Reading a YbeY Minibinder, Mutant by Mutant

The target is endoribonuclease YbeY from Acetobacteraceae, and the binder is a 74-residue minibinder.

Target sequence: MEPPSSTGHIRKQDVAGPEDSPLSVTLVPQGQPDAPEILVRDRGWRCHVHDPEKIVWRALAACTEYGGLPGTVVLATDREVRRLNARHRGRNKPTNVLTFDPPPGYEGGDIILALETVLREARRAGRPVANHLAHLVVHGSLHLAGYDHHHPGEACEMEMLEARLLSRLGVPNPWKPHA

Starting binder sequence: MDELEVELMYNRLRRFVKKHSKDNEEIKEEIQKGDKEPEKLEGFEKIFKKYFPENYEEYKYYADKIIEWYKKYR

Modelled complex:
């Protein structure tokens, strides 16, 4: 029996990363007092992705009409994500992305990504790492906005919205074979 | 608890204080003080008690965790 594809919608992504689009920077709200903070905690992100902060900002900008911005996006490691996952979810498994809702009365939330898992998934799917990163940021943003994929109907709605938002970034639909 | 978790908790406190600082010089001054461990948290405690009492429970939760981490790694 094949293992369930519990996070399959975040693998199998094949995207053409636009080399440089001037339009991709029109909504980069860096340096503002209430802008999301992007923390790059491992040099490996920069070795595998050109300007990872820009990729994150573009993905966040695409999501603004569906919810507020997160407070923090962390480009972390498998080790860091595994420890957070074990501590807060009781699971000793790597995962590609974790989200934390803000406490009551606070705004934003946190999106934390695991470098080595993201790299493995992008390689297995034959997709540029930058496009996989963008997808996972969109995914985490929709989670923080209240979208869910625990049930088939909810998963389908979320996947369709992700594909639409990624299309605005020039990122192909991650669920289409050979897309 | 590890360094990343502490950093996330601290960043949440900074962001909250910063977001509500536009028209409040006392808050601006606290944000501009050196970012040093216990002294910074004391400034934030004053701000939350005075200006954001409804958020004081969340502040205390984060502050206690941050202090716990500093005791381990100082």
């Amino acid at each position: 029996m094949e293992p369930p594809s519990s996070t399959g919608h975040i693998r199998k992504q094949d995207v053409a990363g636009p080399e440089d689009s001037p339009l991709s920077v029109t909504l980069v709200p860096q340096g503002q007092p209430d802008a999301p903070e992007i923390l790059v905690r491992d040099r490996g992100w920069r070795c595998h992705v050109h300007d990872p902060e820009k990729i994150v900002w573009r993905a966040l900008a695409a999501c603004t009409e569906y919810g507020g911005l997160p407070g923090t996006v962390v480009l972390a490691t498998d080790r860091e994500v595994r420890r957070l996952n074990a501590r807060h979810r009781g699971r000793n498994k790597p995962t590609n992305v974790l989200t934390f809702d803000p406490p009551p009365g606070y705004e934003g939330g946190d999106i934390i990504l695991a470098l080595e898992t993201v790299l493995r998934e992008a390689r297995r799917a034959g997709r540029p790492v930058a496009n996989h990163l963008a997808h996972l940021v969109v995914h985490g943003s929709l989670h923080l906005a209240g979208y869910d994929h625990h049930h088939p109907g909810e998963a389908c709605e979320m996947e369709m919205l992700e594909a639409r938002l990624l299309s605005r970034l020039g990122v192909p639909n991650p669920w289409k074979p050979h897309a | 608890m590890d360094e990343l978790e502490v950093e996330l908790m601290y960043n949440r406190l900074r962001r909250f204080v910063k977001k509500h600082s536009k028209d409040n010089e006392e808050i601006k001054e606290e944000i501009q003080k050196g970012d040093k461990e216990p002294e910074k948290l004391e400034g934030f405690e004053k701000i939350f008690k005075k200006y954001f009492p409804e958020n004081y429970e969340e502040y205390k939760y984060y502050a206690d965790k941050i202090i716990e981490w500093y005791k381990k790694y100082r």

Nothing below was measured: the structures are modelled, and each verdict of better or worse comes from computed judgements of the interface.

1. The starting design is the first template. How would you describe the impact on binding of isoleucine in place of Glu7?
Result: Positive, most likely, so this mutant becomes the template. Position 7 is in the binder's helix 1, where Glu7 forms a salt bridge with target Arg41. Ile7 only grazes target Leu39 and Arg41, but the pose shifts and binder Glu3 picks up a salt bridge to Arg41. Perhaps a greasy side chain suits Leu39 while Glu3 supplies the charge.

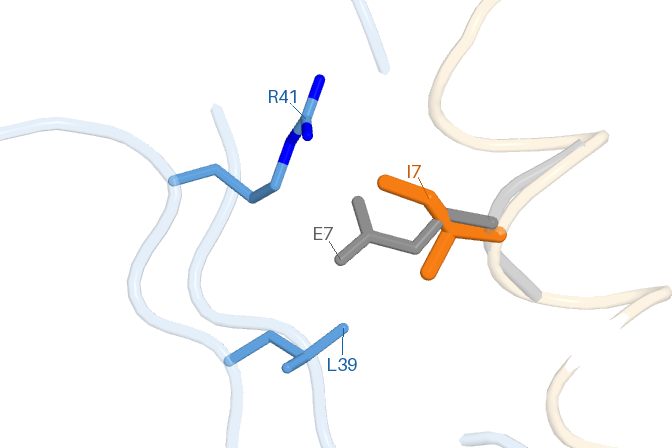
Isoleucine in place of Glu7, with the old side chain gray, the new one orange, and target Leu39 and Arg41 blue. In every panel, a dashed line is a polar contact in that particular model; the description keeps to bonds found in a majority of the models.

2. I'd be much obliged if you could tell me whether arginine in place of Tyr59 improves the binder's affinity for the target.
Result: No, affinity is predicted to drop, and the template stays. Tyr59, in helix 4, lightly touches target Tyr106. With Arg59 the model finds no placement it can trust, so there are no new contacts to read. Losing an aromatic ring beside Tyr106 may be part of the cost.

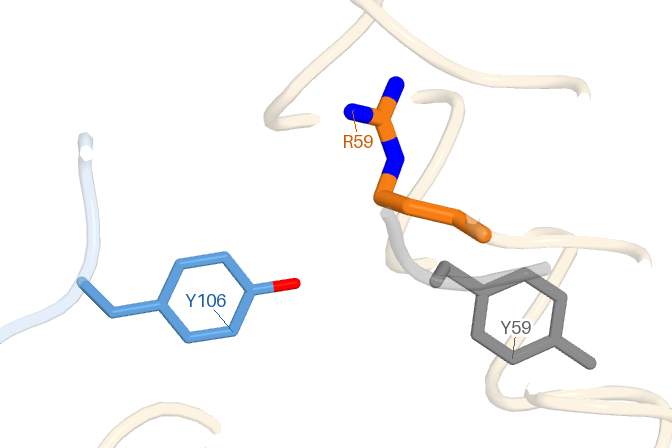
Arginine in place of Tyr59, laid onto the earlier design's pose, with target Tyr106.

3. If a mutant carried glutamate at four positions, in place of Ile7, Lys22, Lys33 and Lys46, would it lose grip on the target?
Result: Yes, its grip is expected to loosen greatly, and the template stays. Ile7 grazes target Leu39 and Arg41, while the three lysines, in helix 1, a loop and helix 3, have no steady contact. The mutant's pose is unreliable. Glu7 was already present in the starting design, so the large swing in charge from lysine to glutamate is a likelier suspect, though no single substitution can be blamed.

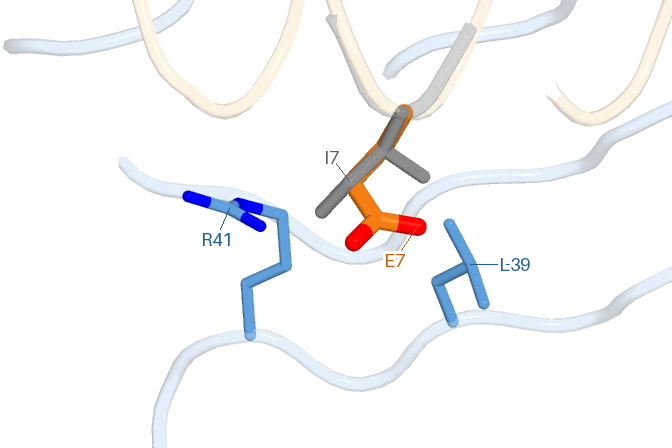
Glutamate in place of Ile7, with target Leu39 and Arg41.

4. Is leucine in place of Glu5 a neutral change as far as binding goes?
Result: No, it's predicted to be detrimental, and the template stays. Glu5, in helix 1, packs against target Leu84 and His88, pairs with Arg87 through a salt bridge and hydrogen-bonds to His88. Leu5 keeps only the Leu84 contact, though binder Arg12 now packs against target Tyr106. The likely reason is charge: leucine has none to offer Arg87.

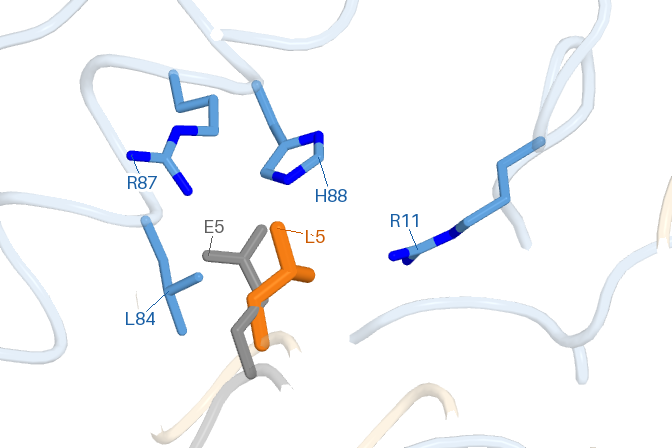
Leucine in place of Glu5, the old binder laid onto the new pose, with target Arg11, Leu84, Arg87 and His88.

5. Does a combined mutant, with tyrosine in place of Asp2, arginine in place of Glu5, phenylalanine in place of Ile7 and isoleucine in place of Phe16, strengthen how the binder holds onto the target?
Result: No, predicted binding gets much weaker, and the template stays. Asp2, in the loop before helix 1, forms a salt bridge with target Arg83. Glu5 pairs with Arg87, Ile7 grazes Leu39 and Arg41, and Phe16 packs against Gly105 and Tyr106. None of these can be traced in the mutant, whose pose is not trustworthy. Replacing two acids that face arginines, one of them with another arginine, probably hurts, but the four substitutions cannot be separated.

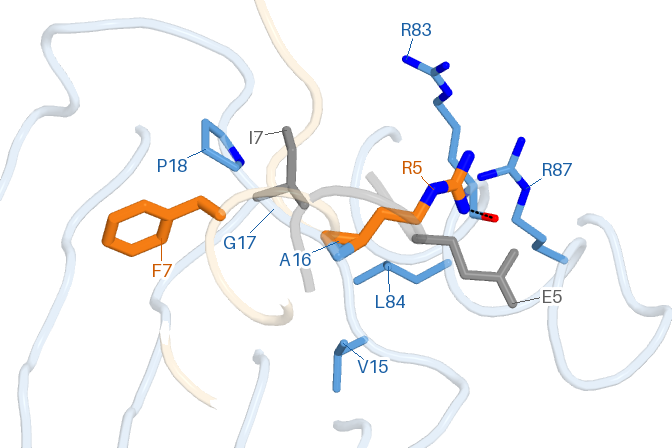
Arginine in place of Glu5 and phenylalanine in place of Ile7, with target Val15, Ala16, Gly17, Pro18, Arg83, Leu84 and Arg87.

6. Is binding to the target worse or better with asparagine in place of Lys36?
Result: Better, by prediction, and this mutant becomes the template. Position 36 lies in a loop, and neither Lys36 nor Asn36 holds a steady contact with the target. The pose shifts, but the contacts don't explain the gain.

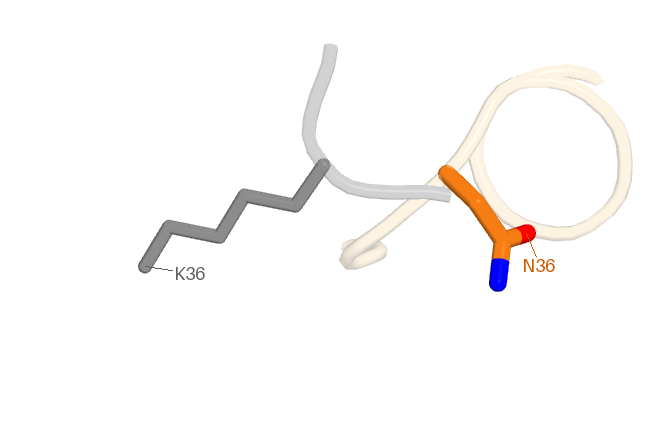
Asparagine in place of Lys36, with no target residue close enough to be drawn.

7. How would you describe the impact on binding of valine in place of Phe48?
Result: Negligible, most likely, and the template stays. Phe48, in helix 3, barely reaches target Tyr106, and Val48 has no steady contact. The pose moves a little and binder Arg12 stops packing against target Pro103. A side chain that contributes so little can plausibly shrink at little cost.

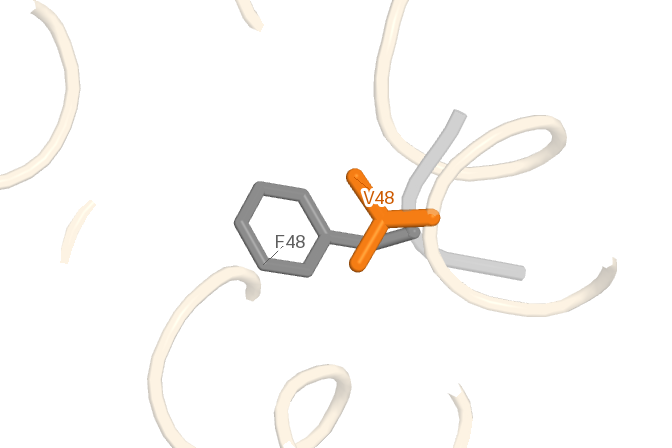
Valine in place of Phe48, the old binder laid onto the new pose, with no target residue close enough to be drawn.

8. I'd be much obliged if you could tell me whether affinity improves with four substitutions together: tyrosine in place of Leu8, isoleucine in place of Arg14, tyrosine in place of Phe48 and proline in place of Glu58.
Result: No, affinity is predicted to drop sharply, and the template stays. In helix 1, Leu8 packs against target Thr72 and Asp110, and Arg14 forms a salt bridge with target Glu37. Phe48 grazes Tyr106, and Glu58, in helix 4, packs against Pro103. The mutant has no dependable pose. Proline fits poorly inside a helix, which may matter at position 58, but the blame can't be divided.

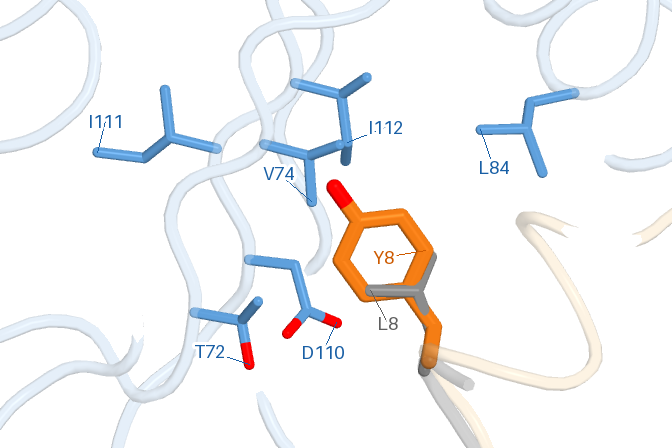
Tyrosine in place of Leu8, laid onto the earlier design's pose, with target Thr72, Val74, Leu84, Asp110, Ile111 and Ile112.

9. If a mutant had tryptophan in place of Leu4, phenylalanine in place of Glu5, glutamine in place of Leu8 and valine in place of Lys18, would it lose grip on the target?
Result: Yes, its grip is expected to loosen greatly, and the template stays. All four positions are in helix 1. Leu4 packs against target Val74, Glu80 and Leu84; Glu5 pairs with Arg87; Leu8 packs against Thr72 and Asp110; Lys18 packs against Pro33. Again no pose can be relied on. Phenylalanine, like the leucine tried earlier at position 5, cannot pair with Arg87, though the other three changes may matter as much.

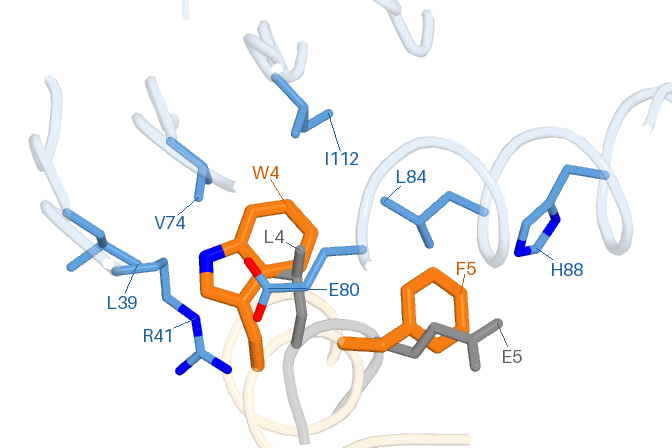
Tryptophan in place of Leu4 and phenylalanine in place of Glu5, laid onto the earlier design's pose, with target Leu39, Arg41, Val74, Glu80, Leu84, His88 and Ile112.

10. Is methionine in place of Val17 a neutral change as far as binding goes?
Result: No, it's predicted to be beneficial, and this mutant becomes the template. Position 17 is in helix 1, but neither side chain steadily touches the target. Elsewhere, binder Asn55 gains a hydrogen bond to the backbone of target Pro104, while Arg12 stops packing against Pro103. How the substitution brings this about isn't clear from the contacts.

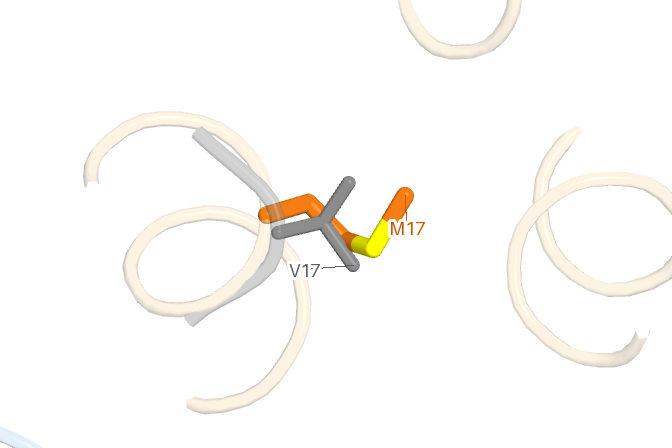
Methionine in place of Val17, with no target residue close enough to be drawn.

11. Does isoleucine in place of Pro38 strengthen how the binder holds onto the target?
Result: No, predicted binding stays roughly where it was, and so does the template. Position 38 is in helix 3. The pose shifts, yet neither Pro38 nor Ile38 makes steady contact with the target, which fits the flat outcome.

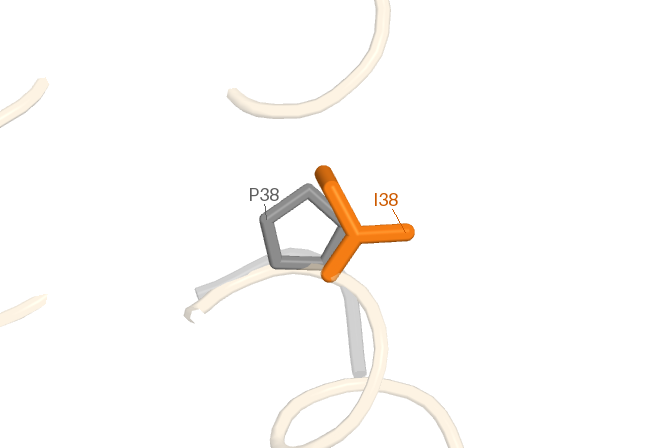
Isoleucine in place of Pro38, the old binder laid onto the new pose, with no target residue close enough to be drawn.

12. Is binding worse or better with glutamate in place of Asp2, aspartate in place of Glu5, leucine in place of Asn11 and isoleucine in place of Pro38, all at once?
Result: Better, by prediction, and this mutant becomes the template. Asp2 pairs with target Arg83; Glu2 pairs with both Arg79 and Arg83, perhaps because it is longer. Asp5 keeps the salt bridge to Arg87 but gives up the contacts with His88. Asn11 hydrogen-bonds to target Glu37, whereas Leu11 packs against it. Ile38 now packs against target Ile10. Binder Met1, Arg15 and Glu37 also gain contacts, and Leu4 loses one with Arg41. Ile38 alone was neutral, so the gain belongs to the set, not to any one member.

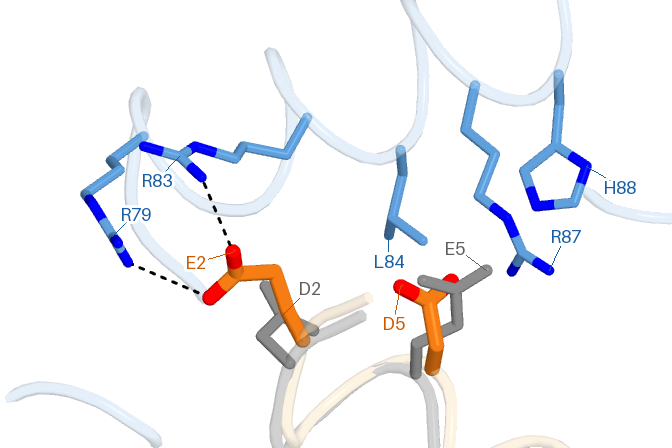
Aspartate in place of Glu5 and glutamate in place of Asp2, the old binder laid onto the new pose, with target Arg79, Arg83, Leu84, Arg87 and His88.

13. How would you describe the impact on binding of lysine in place of Glu29?
Result: Negligible, most likely, and the template stays. Position 29 is in helix 2, and neither side chain steadily touches the target. Binder Met1 loses its packing on target Arg87, and Arg15 its hydrogen bond to the backbone of Glu107. Even a reversed charge seems tolerable this far from the interface.

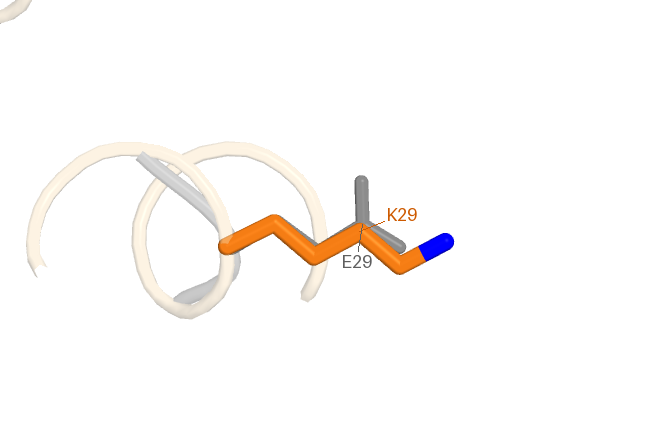
Lysine in place of Glu29, the old binder laid onto the new pose, with no target residue close enough to be drawn.

14. I'd be much obliged if you could tell me whether tyrosine in place of Arg12 improves the binder's affinity for the target.
Result: No, affinity is predicted to drop sharply, and the template stays. Arg12, in helix 1, packs against target Tyr106 and forms a salt bridge with Asp110. Tyr12 touches more, packing against Pro102, Pro103 and Tyr106, but it has only a hydrogen bond to Asp110. The pose shifts too. Losing the positive charge opposite Asp110 is the likeliest reason, and the extra packing doesn't make up for it.

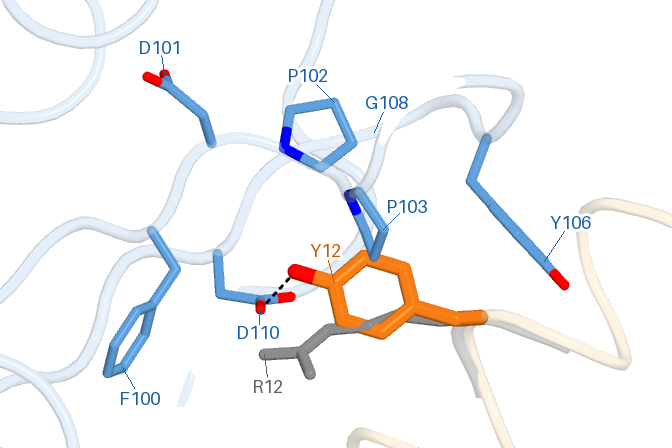
Tyrosine in place of Arg12, with target Phe100, Asp101, Pro102, Pro103, Tyr106, Gly108 and Asp110.

15. If the mutant with glutamine in place of the binder's Glu37 were made, would it lose grip on the target?
Result: No, its grip is expected to stay the same, and the template stays. Binder Glu37, in helix 3, packs against target Leu23; Gln37 lightly touches Ser21 and Pro22 instead. Glu37 has no charged partner on the target, so losing its charge plausibly costs little.

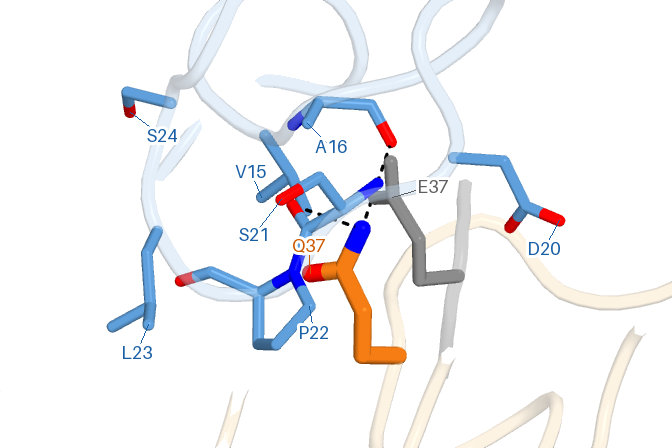
Glutamine in place of binder Glu37, with target Val15, Ala16, Asp20, Ser21, Pro22, Leu23 and Ser24.

16. Is aspartate in place of Glu58 a neutral change as far as binding goes?
Result: Yes, most likely neutral, and the template stays. Glu58, in helix 4, packs against target Pro103 and Tyr106, while the shorter Asp58 only grazes Tyr106. Binder Leu11 gains packing on target Val28, and binder Lys65 no longer sits near the like-charged Arg87. These small gains may offset the loss.

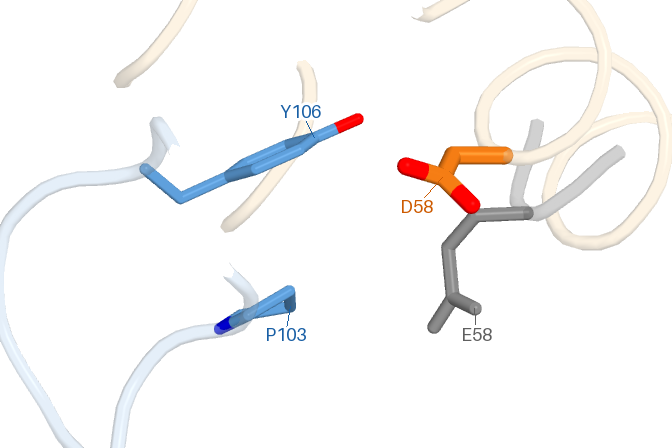
Aspartate in place of Glu58, with target Pro103 and Tyr106.

17. Does a mutant with aspartate in place of Glu2, tryptophan in place of Ile7, asparagine in place of Arg15 and tryptophan in place of Arg74 strengthen how the binder holds onto the target?
Result: No, predicted binding gets much weaker, and the template stays. Asp2 still pairs with arginines, now Arg83 and Arg87. Trp7 packs against target Leu23, Val25 and Leu39, and Trp74 against Pro3 and Pro4. In helix 1, however, Asn15 keeps its contacts with Gly71 and Thr72 but loses Arg15's salt bridge to Asp110 and hydrogen bond to the backbone of Glu107. That lost charge is a plausible cause, but the four changes came together.

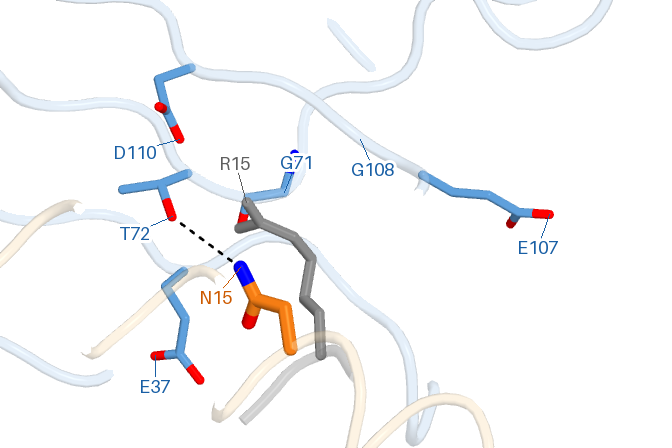
Asparagine in place of Arg15, with target Glu37, Gly71, Thr72, Glu107, Gly108 and Asp110.

The best design overall is the mutant from trial 12, predicted to bind far better than the starting design. It carries Glu2, Asp5, Ile7, Leu11, Met17, Asn36 and Ile38.

Final binder sequence: MEELDVILMYLRLRRFMKKHSKDNEEIKEEIQKGDNEIEKLEGFEKIFKKYFPENYEEYKYYADKIIEWYKKYR

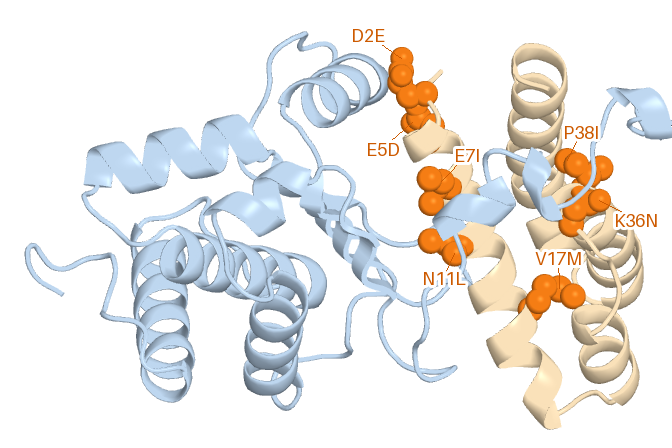
The whole final complex, target pale blue and binder pale orange, with the side chains that differ from the start as orange spheres.

What this target wants from a binder

The predictions favor a helix 1 that matches charge with charge and keeps greasy side chains between. Positions 2 and 5 want acids, facing target Arg79, Arg83 and Arg87. At position 5 leucine alone is predicted to hurt, while both glutamate and aspartate appear in good designs. Position 12 wants arginine, opposite Asp110; tyrosine there is predicted to be very costly. Arg15 also pairs with Asp110 and probably deserves keeping, though it was only changed in company.

Position 7 favors isoleucine over glutamate, with Glu3 covering Arg41. Leu4, Leu8 and Phe16 pack against the target, and every mutant that changed them fared badly, but always alongside other substitutions. In helix 4, Tyr59 is better left aromatic than made arginine.

Positions 29, 37, 48 and 58 tolerated the single swaps tried. Positions 17 and 36 improved without touching the target, so distant residues can matter for reasons the contacts don't show.

Avoid removing a charge that has a partner on the target, and don't assume that more packing will repay it. Be wary, too, of changing several contact residues at once: most such mutants were predicted to do far worse, and none shows which change was to blame.